Side-chain substitutions in a minibinder against a DUF4440 protein

The target is a DUF4440 domain-containing protein from Weeksellaceae.

Target sequence: MGLLTTGHLAEGQTKKGINKQITQTMDLQTEKQAIEKVLMTYEDALNTSDVNKVLQVYGEDGMFMPTTLPTATGTEELKESYTSIFKMIQLTVKFTIEEIIVSGDVAFVRTSSKGTVLIHANGETGSEANREFFLLQKKNGEWKITRYMFNKSSK

Starting binder sequence: MVSKSEIFEAIVEAFFSGEDVDALIEFVDFLPDLSKEDLEKIRSFGNSPEGKRKAIEYIRELIE

Predicted structure:
């Protein structure tokens, strides 16, 4: 009676412990992969001057904090800021993710970037190298940028 | 567990490069669920190196 269940394949607690560890590891990796996809989408949006794609990766209360421009807050200011930027320049940049930290529904990403900026007015191209900081918040199962800031990594 | 403090520590490195307290507040204000009183306190420390250190420590204590 009681001995039929002892010491057999049904060590459910051990299996659940192992499954819990695997599930937790996959959950974090899944979150990091989703966050990486948001950043790659943002990178593509920059490189194609696609304002709508930029707005898709920002939360509705997101903030863009560039070194040389006023902070843009929320969808309408973001649209105005990126539209103005893309009229002035063509970006060709590659982000390298240096660090992703996930805490529940909040994440921080530190990146570095290298690339070029083509100035439309005169056709001149300059080199750019920056470091970037992203805060993301998961809302309704989707990661969105809530804060984005950058500064130059070298002078 | 952990992690909001860890996120904040990573952000502090960016702000040692010379950004002012208002930029710090804008970047982090939703992390510790800052109240209006907390924001006023943080701003009261000012933008001197000592003021920035006090602002950072105040936010750190709010997070954990």
């Amino acid at each position: 009676m009681g001995l039929l269940t002892t010491g057999h394949l049904a060590e459910g607690q051990t299996k659940k412990g192992i499954n819990k560890q695997i599930t937790q590891t996959m959950d974090l990796q899944t979150e990091k992969q989703a966050i990486e996809k948001v950043l790659m989408t943002y990178e593509d949006a920059l490189n194609t001057s696609d304002v709508n794609k930029v707005l898709q990766v920002y939360g509705e209360d997101g903030m863009f904090m560039p070194t040389t421009l006023p902070t843009a807050t929320g969808t309408e200011e973001l649209k105005e800021s990126y539209t103005s930027i893309f009229k002035m320049i063509q970006l060709t940049v590659k982000f390298t993710i240096e660090e992703i930290i996930v805490s529940g529904d909040v994440a921080f990403v530190r990146t570095s970037s290298k690339g070029t900026v083509l100035i439309h007015a005169n056709g001149e191209t300059g080199s750019e190298a920056n470091r970037e900081f992203f805060l993301l918040q998961k809302k309704n199962g989707e990661w969105k940028i809530t804060r984005y800031m950058f500064n130059k990594s070298s002078k | 567990m952990v992690s909001k403090s860890e996120i904040f520590e990573a952000i502090v490195e960016a702000f040692f490069s010379g950004e002012d307290v208002d930029a710090l507040i804008e970047f982090v204000d939703f992390l510790p669920d800052l109240s209006k009183e907390d924001l006023e306190k943080i701003r009261s420390f000012g933008n001197s190196p000592e003021g920035k250190r006090k602002a950072i420590e105040y936010i750190r204590e709010l997070i954990e």

All structures and binding effects described here are computed predictions that only experiments could confirm.

1. The first round applies I11M/E26I to the starting design. Ile11, in the binder's first helix, rests against target Phe108 and Leu135. Glu26, in its second helix, touches target Met65 and hydrogen-bonds to Thr71, with a backbone hydrogen bond to Arg147. The variant is expected to be a weaker binder, so the starting design remains the baseline. No reliable bound structure emerges, leaving the contacts unable to explain the loss.

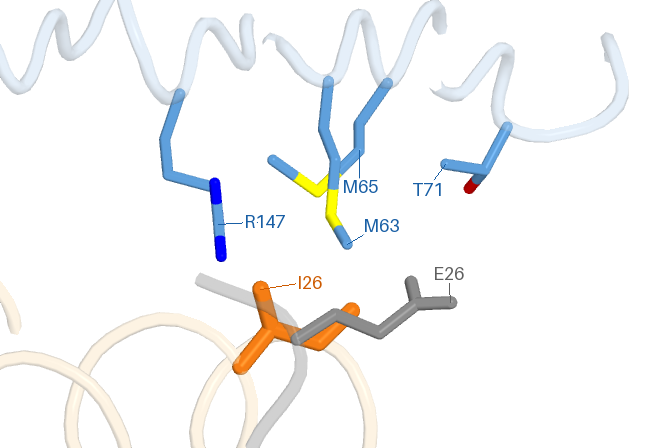
E26I near target Met63, Met65, Thr71 and Arg147, with the old side chain in gray, the new one in orange and target residues in blue. Only one of the repeated predictions is pictured each time, with dashes for its possible hydrogen bonds; the text follows the consensus of the predictions, so the two can differ.

2. Next comes I7F/F30V. Binder Ile7, in the first helix, lies on target strand residues Ile101, Val106, Ala107 and Phe108, while binder loop residue Phe30 covers target Val106, Leu135, Thr146 and Arg147. This design is expected to be a much stronger binder, and both substitutions enter the baseline. Phe7 trades target Ile101 for Ser103 and Leu135, and Val30 keeps only Thr146 and Arg147. The binder's N-terminus also engages: Met1 touches target Val102, Val2 forms a backbone-to-backbone hydrogen bond with it, and Lys4 meets target Ser103. Some contacts go, including the bond from binder Glu26 to target Thr71. The new ring plausibly fills hydrophobic space that Phe30 vacates, though neither substitution can be credited alone.

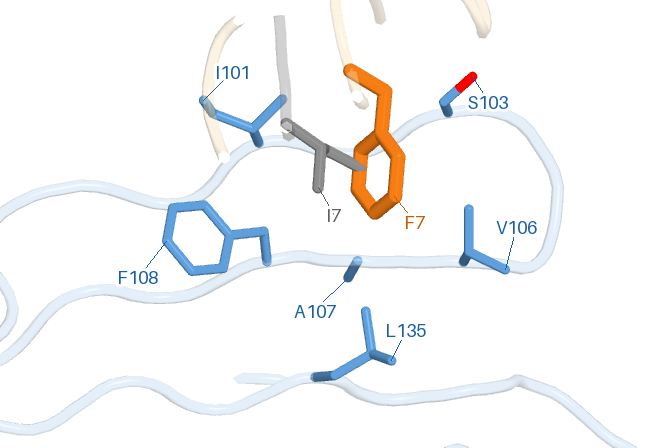
I7F among target Ile101, Ser103, Val106, Ala107, Phe108 and Leu135.

3. A14M/F15Q/E19Y alters the binder's first helix and the following loop. Ala14 sits against target Phe108 and Phe133, Phe15 against target Phe133 and Met149, and Glu19 touches Met149 while hydrogen-bonding to target Asn151. A much weaker binder is expected, and the baseline stands. The variant cannot be placed on the target with confidence. Crowding at position 14, or a polar amide replacing the ring at 15, could be responsible.

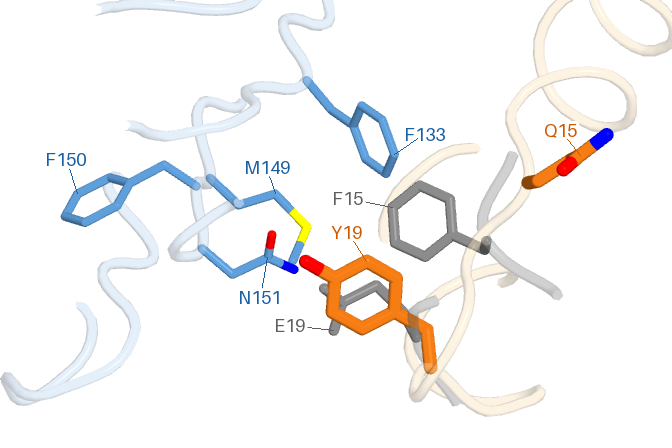
E19Y and F15Q, laid onto the earlier design's pose, near target Phe133, Met149, Phe150 and Asn151.

4. In I11G/F15L, the binder residues replaced are Ile11, which now contacts target Phe108, and Phe15, which contacts target Phe133 and Met149. The result is expected to be a much weaker binder than the baseline and is dropped. Gly11 only grazes target Phe108 and Phe133, and Leu15 keeps Phe133 but loses Met149. Binder Glu26 also loses its backbone hydrogen bond to target Arg147. Both substitutions probably reduce hydrophobic burial, and glycine may loosen the helix as well.

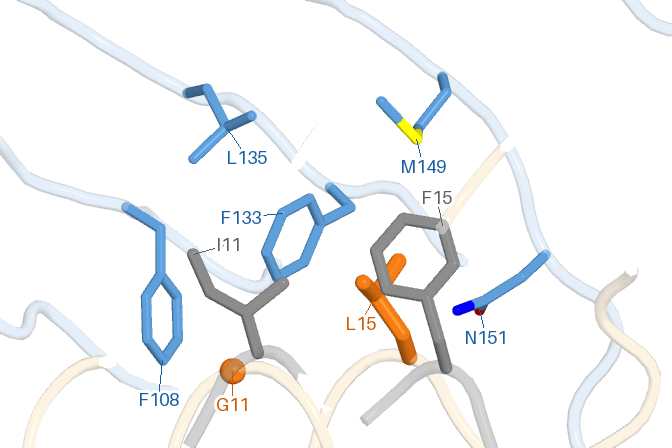
F15L and I11G beside target Phe108, Phe133, Leu135 and Met149.

5. This round combines A14G/F15E/F27Y. Binder Ala14 and Phe15 together span target Phe108, Phe133 and Met149. Phe27, in the binder's second helix, touches those same target residues plus Phe134, Leu135 and Arg147. The combination is expected to give a much weaker binder, so none of it is kept. Its bound arrangement is uncertain, but one likely cost is placing a charged glutamate against a nonpolar surface that cannot replace the water around it.

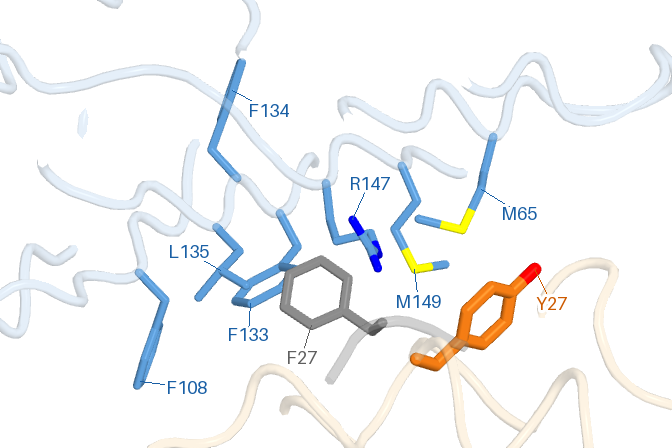
F27Y with target Phe108, Phe133, Phe134, Leu135, Arg147 and Met149.

6. M1E/A14D/L31F reaches three separate parts of the binder. N-terminal Met1 touches target Leu28 and Val102, Ala14 faces target Phe108 and Phe133, and loop residue Leu31 meets target Leu135 and Gln137. Against the baseline, which stays, this is expected to be a much weaker binder. There is no dependable complex to inspect. Aspartate may be poorly suited to lying against two aromatic rings, although the other substitutions could contribute.

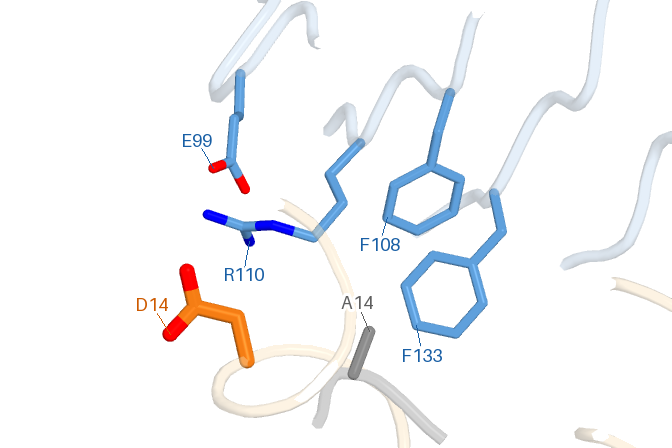
A14D, laid onto the earlier design's pose, near target Glu99, Phe108, Arg110 and Phe133.

7. M1F/E19I/F27L replaces binder Met1, on target Leu28 and Val102; binder Glu19, on target Met149 and Asn151; and binder Phe27, on the strand surface around target Phe133 and Leu135. The variant is expected to be a much weaker binder and is set aside. Its position on the target is unresolved. Leucine is hydrophobic but lacks phenylalanine's broad, flat face, so it may leave the site around position 27 underfilled.

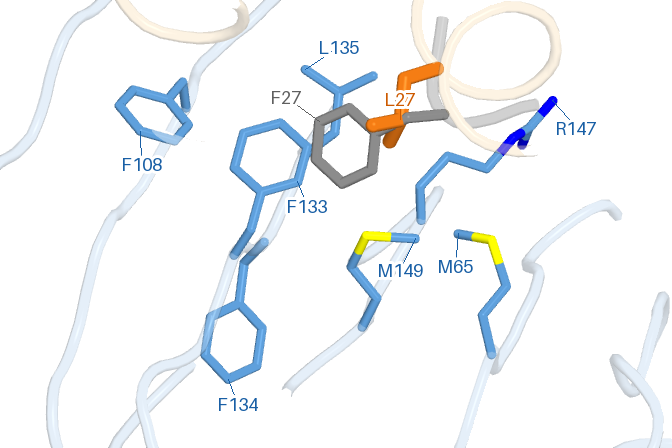
F27L amid target Met65, Phe108, Phe133, Leu135, Arg147 and Met149.

8. Now consider F15V/D29Q/L31M. Binder Phe15 lies on target Phe133 and Met149, Asp29 in the binder's second helix forms a salt bridge with target Arg147, and binder Leu31 touches target Leu135 and Gln137. A weaker binder is expected, leaving the baseline unchanged. Val15 reaches only Phe133, Gln29 merely brushes target Met63 and Arg147, and Met31 exchanges Gln137 for target Val106. Losing the charge pair and some coverage of Met149 is a reasonable explanation.

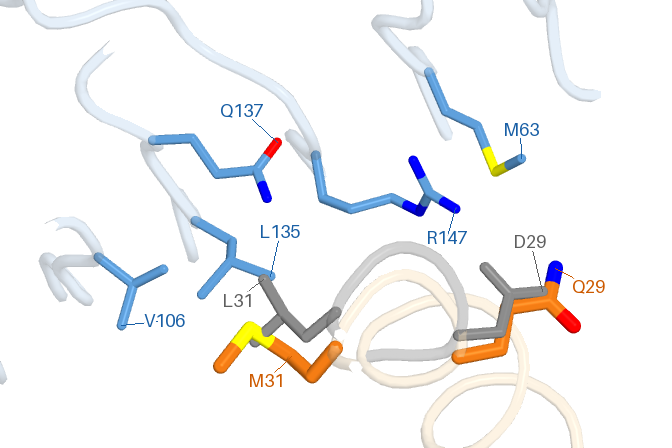
L31M and D29Q beside target Met63, Val106, Leu135, Gln137 and Arg147.

9. M1Y/V2S is confined to the binder's N-terminus. Met1 contacts target Leu28 and Val102, while Val2 leans on target Ile101 and makes backbone hydrogen bonds to Val102 and Ser103. This pair is expected to make a much weaker binder and is not carried forward. Neither new residue holds a lasting contact, and binder Lys4 no longer packs against Ser103. Serine has the same backbone groups as valine, so the original side chains probably help hold the terminus where its backbone can bond.

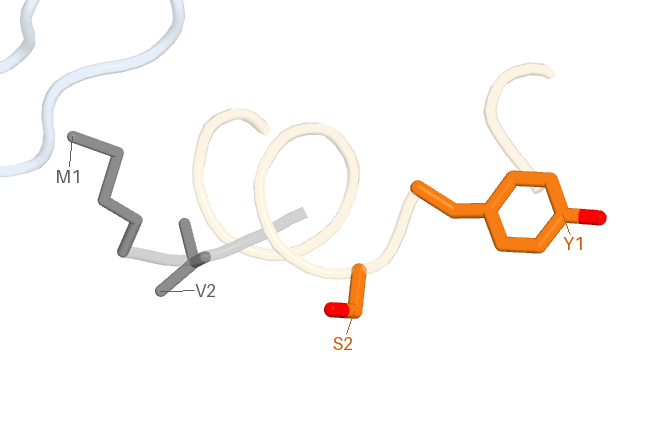
M1Y and V2S, with the old binder laid onto the new pose and no target residue close enough to draw.

10. In M1F/K4A/L31A, binder Met1 starts on target Leu28 and Val102, and binder Leu31 on target Leu135 and Gln137. Lys4, in the binder's first helix, touches target Ser103 and Val106 and has a backbone hydrogen bond to Ser103. The design is expected to be a much weaker binder, and the baseline holds. No trustworthy placement is found. The two alanines may remove packing that supports the edge of the interface, but their effect cannot be separated from that of M1F.

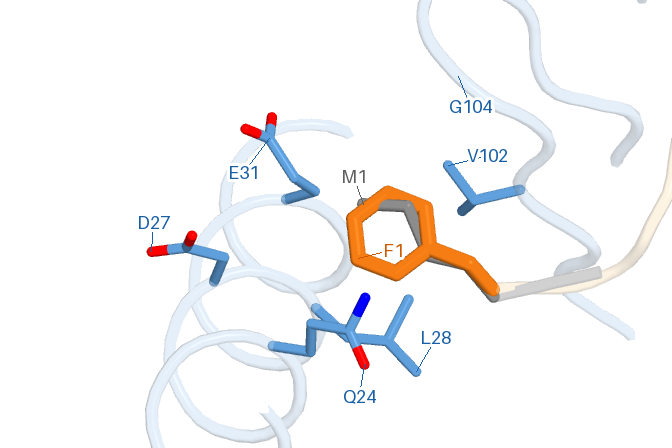
M1F near target Leu28, Glu31, Val102 and Gly104.

11. A10R/I11V/F27Y involves both contacting helices of the binder. Ala10 only skims target Ile101 and Phe108, Ile11 rests on Phe108, and Phe27 sits among target Phe108, Phe133, Leu135 and their neighbors. The expectation is a much weaker binder, so the substitutions are discarded. Yet Arg10 gains a salt bridge with target Glu99, Val11 retains Phe108, and Tyr27 hydrogen-bonds to the backbone of target Phe134 and Leu135. These contacts do not explain the result. Burying polar groups may cost more than the new bonds repay.

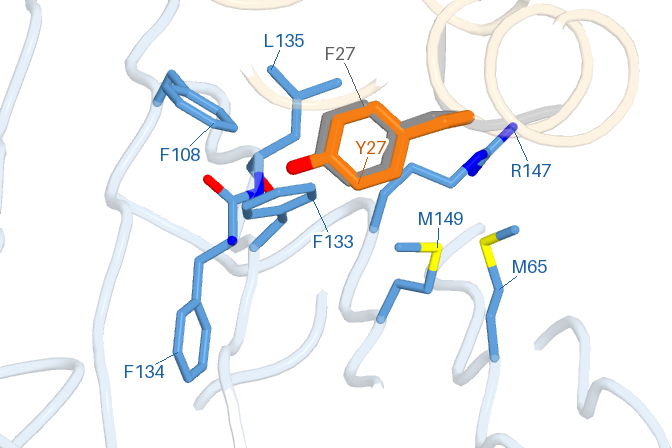
F27Y surrounded by target Phe108, Phe133, Phe134, Leu135, Arg147 and Met149.

12. A10L/I11L puts leucine at binder Ala10, which lightly touches target Ile101 and Phe108, and at binder Ile11, which sits on Phe108. This variant is expected to be a weaker binder and does not replace the baseline. Leu10 settles on Ile101 and Leu11 keeps Phe108, while binder Phe7 gains Ile101 and loses target Leu135. The altered side-chain shapes may nudge that ring out of its preferred seat.

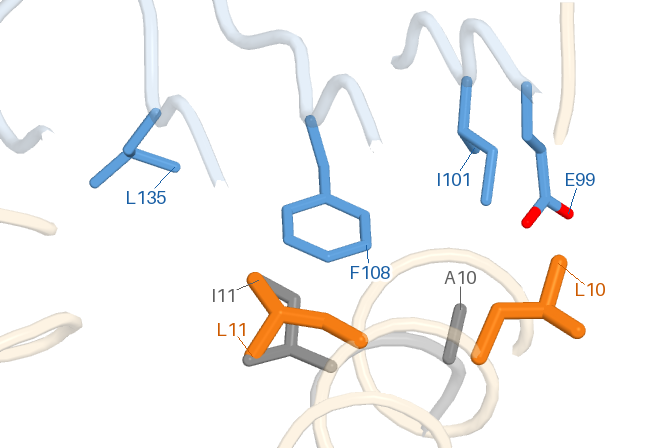
I11L and A10L next to target Glu99, Ile101, Phe108 and Leu135.

13. V2S/V30L changes two binder loop residues. Val2 touches target Ile101 and bonds through its backbone to Val102 and Ser103, while Val30 lies on target Thr146 and Arg147. A much weaker binder is expected, and the baseline is retained. Leu30 keeps the same partners, but Ser2 has no stable contact and binder Met1 loses target Val102. The resemblance to round 9 suggests that V2S releases the N-terminus, although neither round tests it alone.

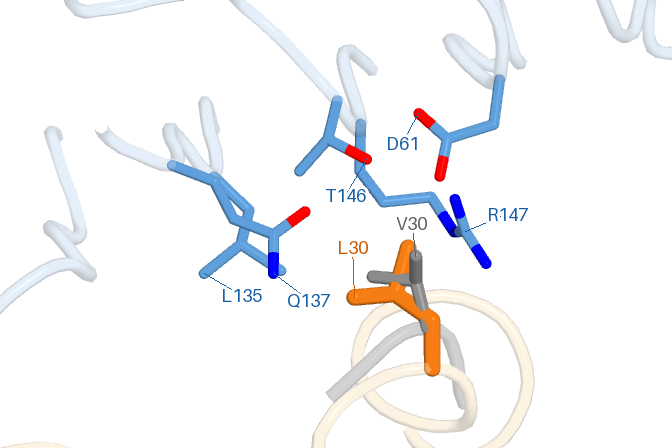
V30L beside target Asp61, Leu135, Gln137, Thr146 and Arg147.

14. The next substitutions are S17D/G18S/E50G. At the end of the binder's first helix, Ser17 has no persistent target contact and Gly18 just grazes target Asn151. Binder Glu50, in a loop, also lacks a steady partner. This design is expected to be a much stronger binder, and all three substitutions join the baseline. Ser18 lies against target Phe133 and makes a backbone hydrogen bond to target Lys155. Binder Asp20 takes over from Glu19 in touching target Met149 and hydrogen-bonding to Asn151. Better seating of the helix end is a plausible reason. Asp17 and Gly50 make no lasting contact but could act indirectly.

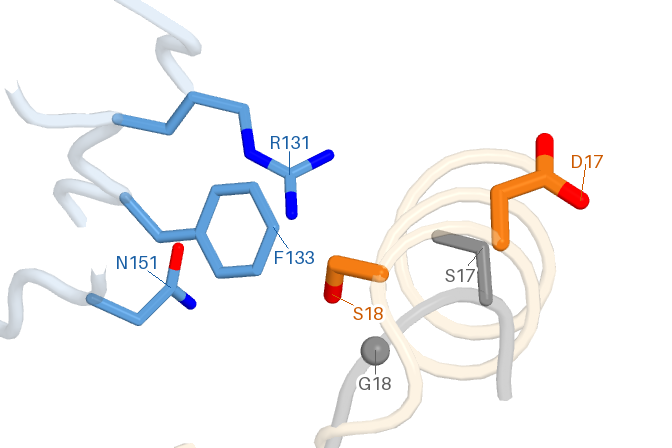
G18S and S17D near target Arg131, Phe133 and Asn151.

15. A10V/E19P/F27V is made on this new baseline. Binder Ala10 skims target Ile101 and Phe108, binder Glu19 now touches target Lys155, and binder Phe27 reaches target Met65 as well as its earlier partners. The variant is expected to be a much weaker binder and is left behind. With no convincing complex, the causes are conjecture: valine may be too short for the site at 27, and proline may constrain the loop unfavorably.

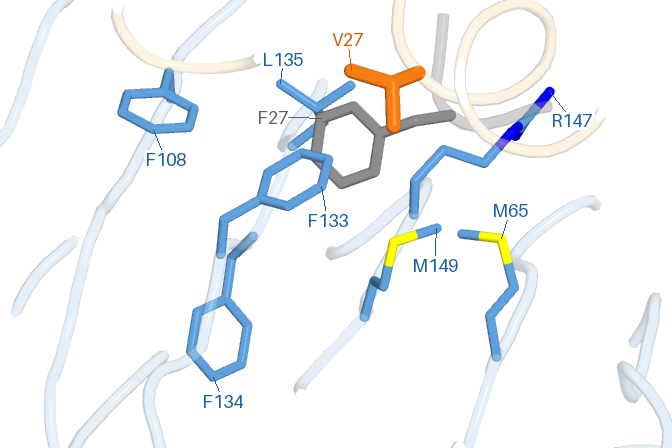
F27V among target Met65, Phe108, Phe133, Leu135, Arg147 and Met149.

16. F7N/A10I/I11V runs along the binder's first helix. Phe7 covers target Ser103, Val106, Ala107, Phe108 and Leu135, while Ala10 brushes target Ile101 and Phe108, and Ile11 contacts Phe108. It is expected to yield a much weaker binder, so the baseline remains. The binding arrangement is unclear, but small, polar asparagine seems a poor replacement for a ring on this mostly hydrophobic patch.

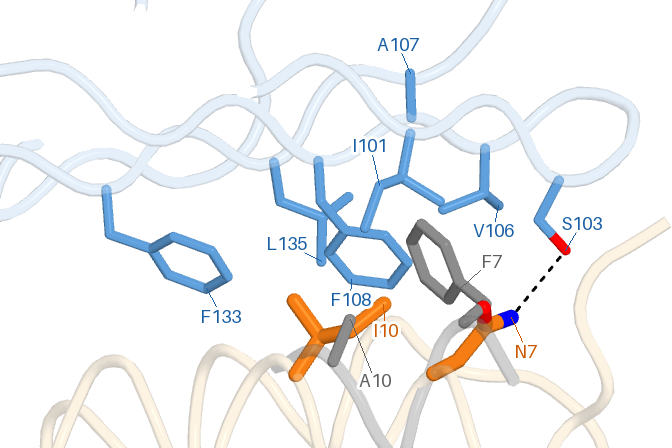
F7N and A10I with target Ile101, Ser103, Val106, Phe108 and Leu135.

17. V2I/A14L/F27L exchanges nonpolar binder residues for other nonpolar ones. Val2 lies along target Ile101, Val102 and Ser103; Ala14 meets target Phe108, Arg110 and Phe133; and Phe27 occupies its site around target Phe133 and Leu135. The design is expected to be a much weaker binder and is not adopted. No reliable bound structure results. Too much bulk at 14 and too little at 27 would be consistent with the outcome, suggesting that shape matters alongside hydrophobicity.

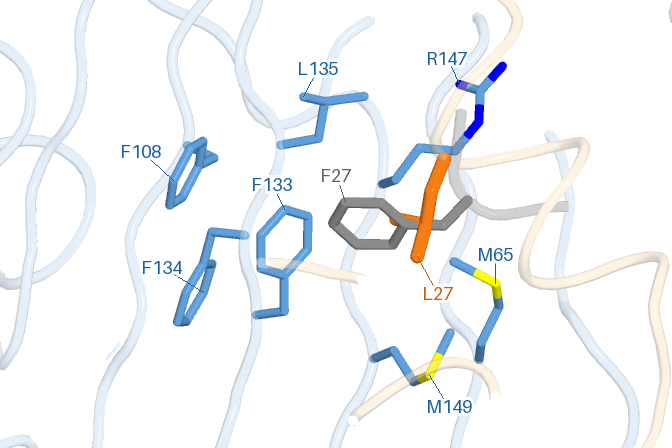
F27L beside target Met65, Phe108, Phe133, Leu135, Arg147 and Met149.

The best design overall comes from round 14. It carries I7F/S17D/G18S/F30V/E50G, has a confidently predicted interface, and is expected to be a much stronger binder than the starting design.

Final binder sequence: MVSKSEFFEAIVEAFFDSEDVDALIEFVDVLPDLSKEDLEKIRSFGNSPGGKRKAIEYIRELIE

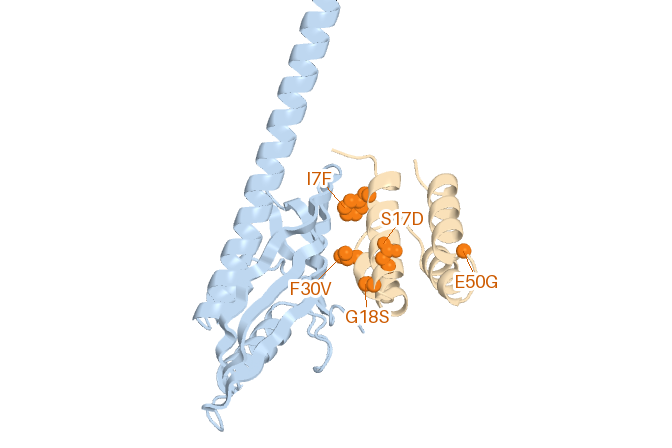
The whole final complex, with the target in pale blue, the binder in pale orange and side chains that differ from the start as orange spheres.

The predictions favor a binder that closely covers the target's hydrophobic strand surface at Val106, Phe108, Phe133, Leu135 and Met149. Phenylalanines at binder positions 7, 15 and 27 carry this interface, supported by isoleucine at 11, a small alanine at 14 and leucine at 31. Every round changes several residues, so these individual preferences are inferences.

Around that core, the predictions favor binder Met1 and Val2 holding the N-terminal backbone against target Val102, and an acidic residue at binder position 29 pairing with target Arg147, with a compact valine beside it at 30. At the end of the first helix, they favor the arrangement in which binder Ser18 reaches target Phe133 and Lys155 while binder Asp20 bonds to target Asn151.

The changes to avoid are those that recur in designs predicted to bind more weakly: smaller or more polar replacements for the core phenylalanines, departures from isoleucine at 11 or alanine at 14, and disturbance of the first two residues. In these models, an added salt bridge or hydrogen bond does not by itself signal a stronger binder.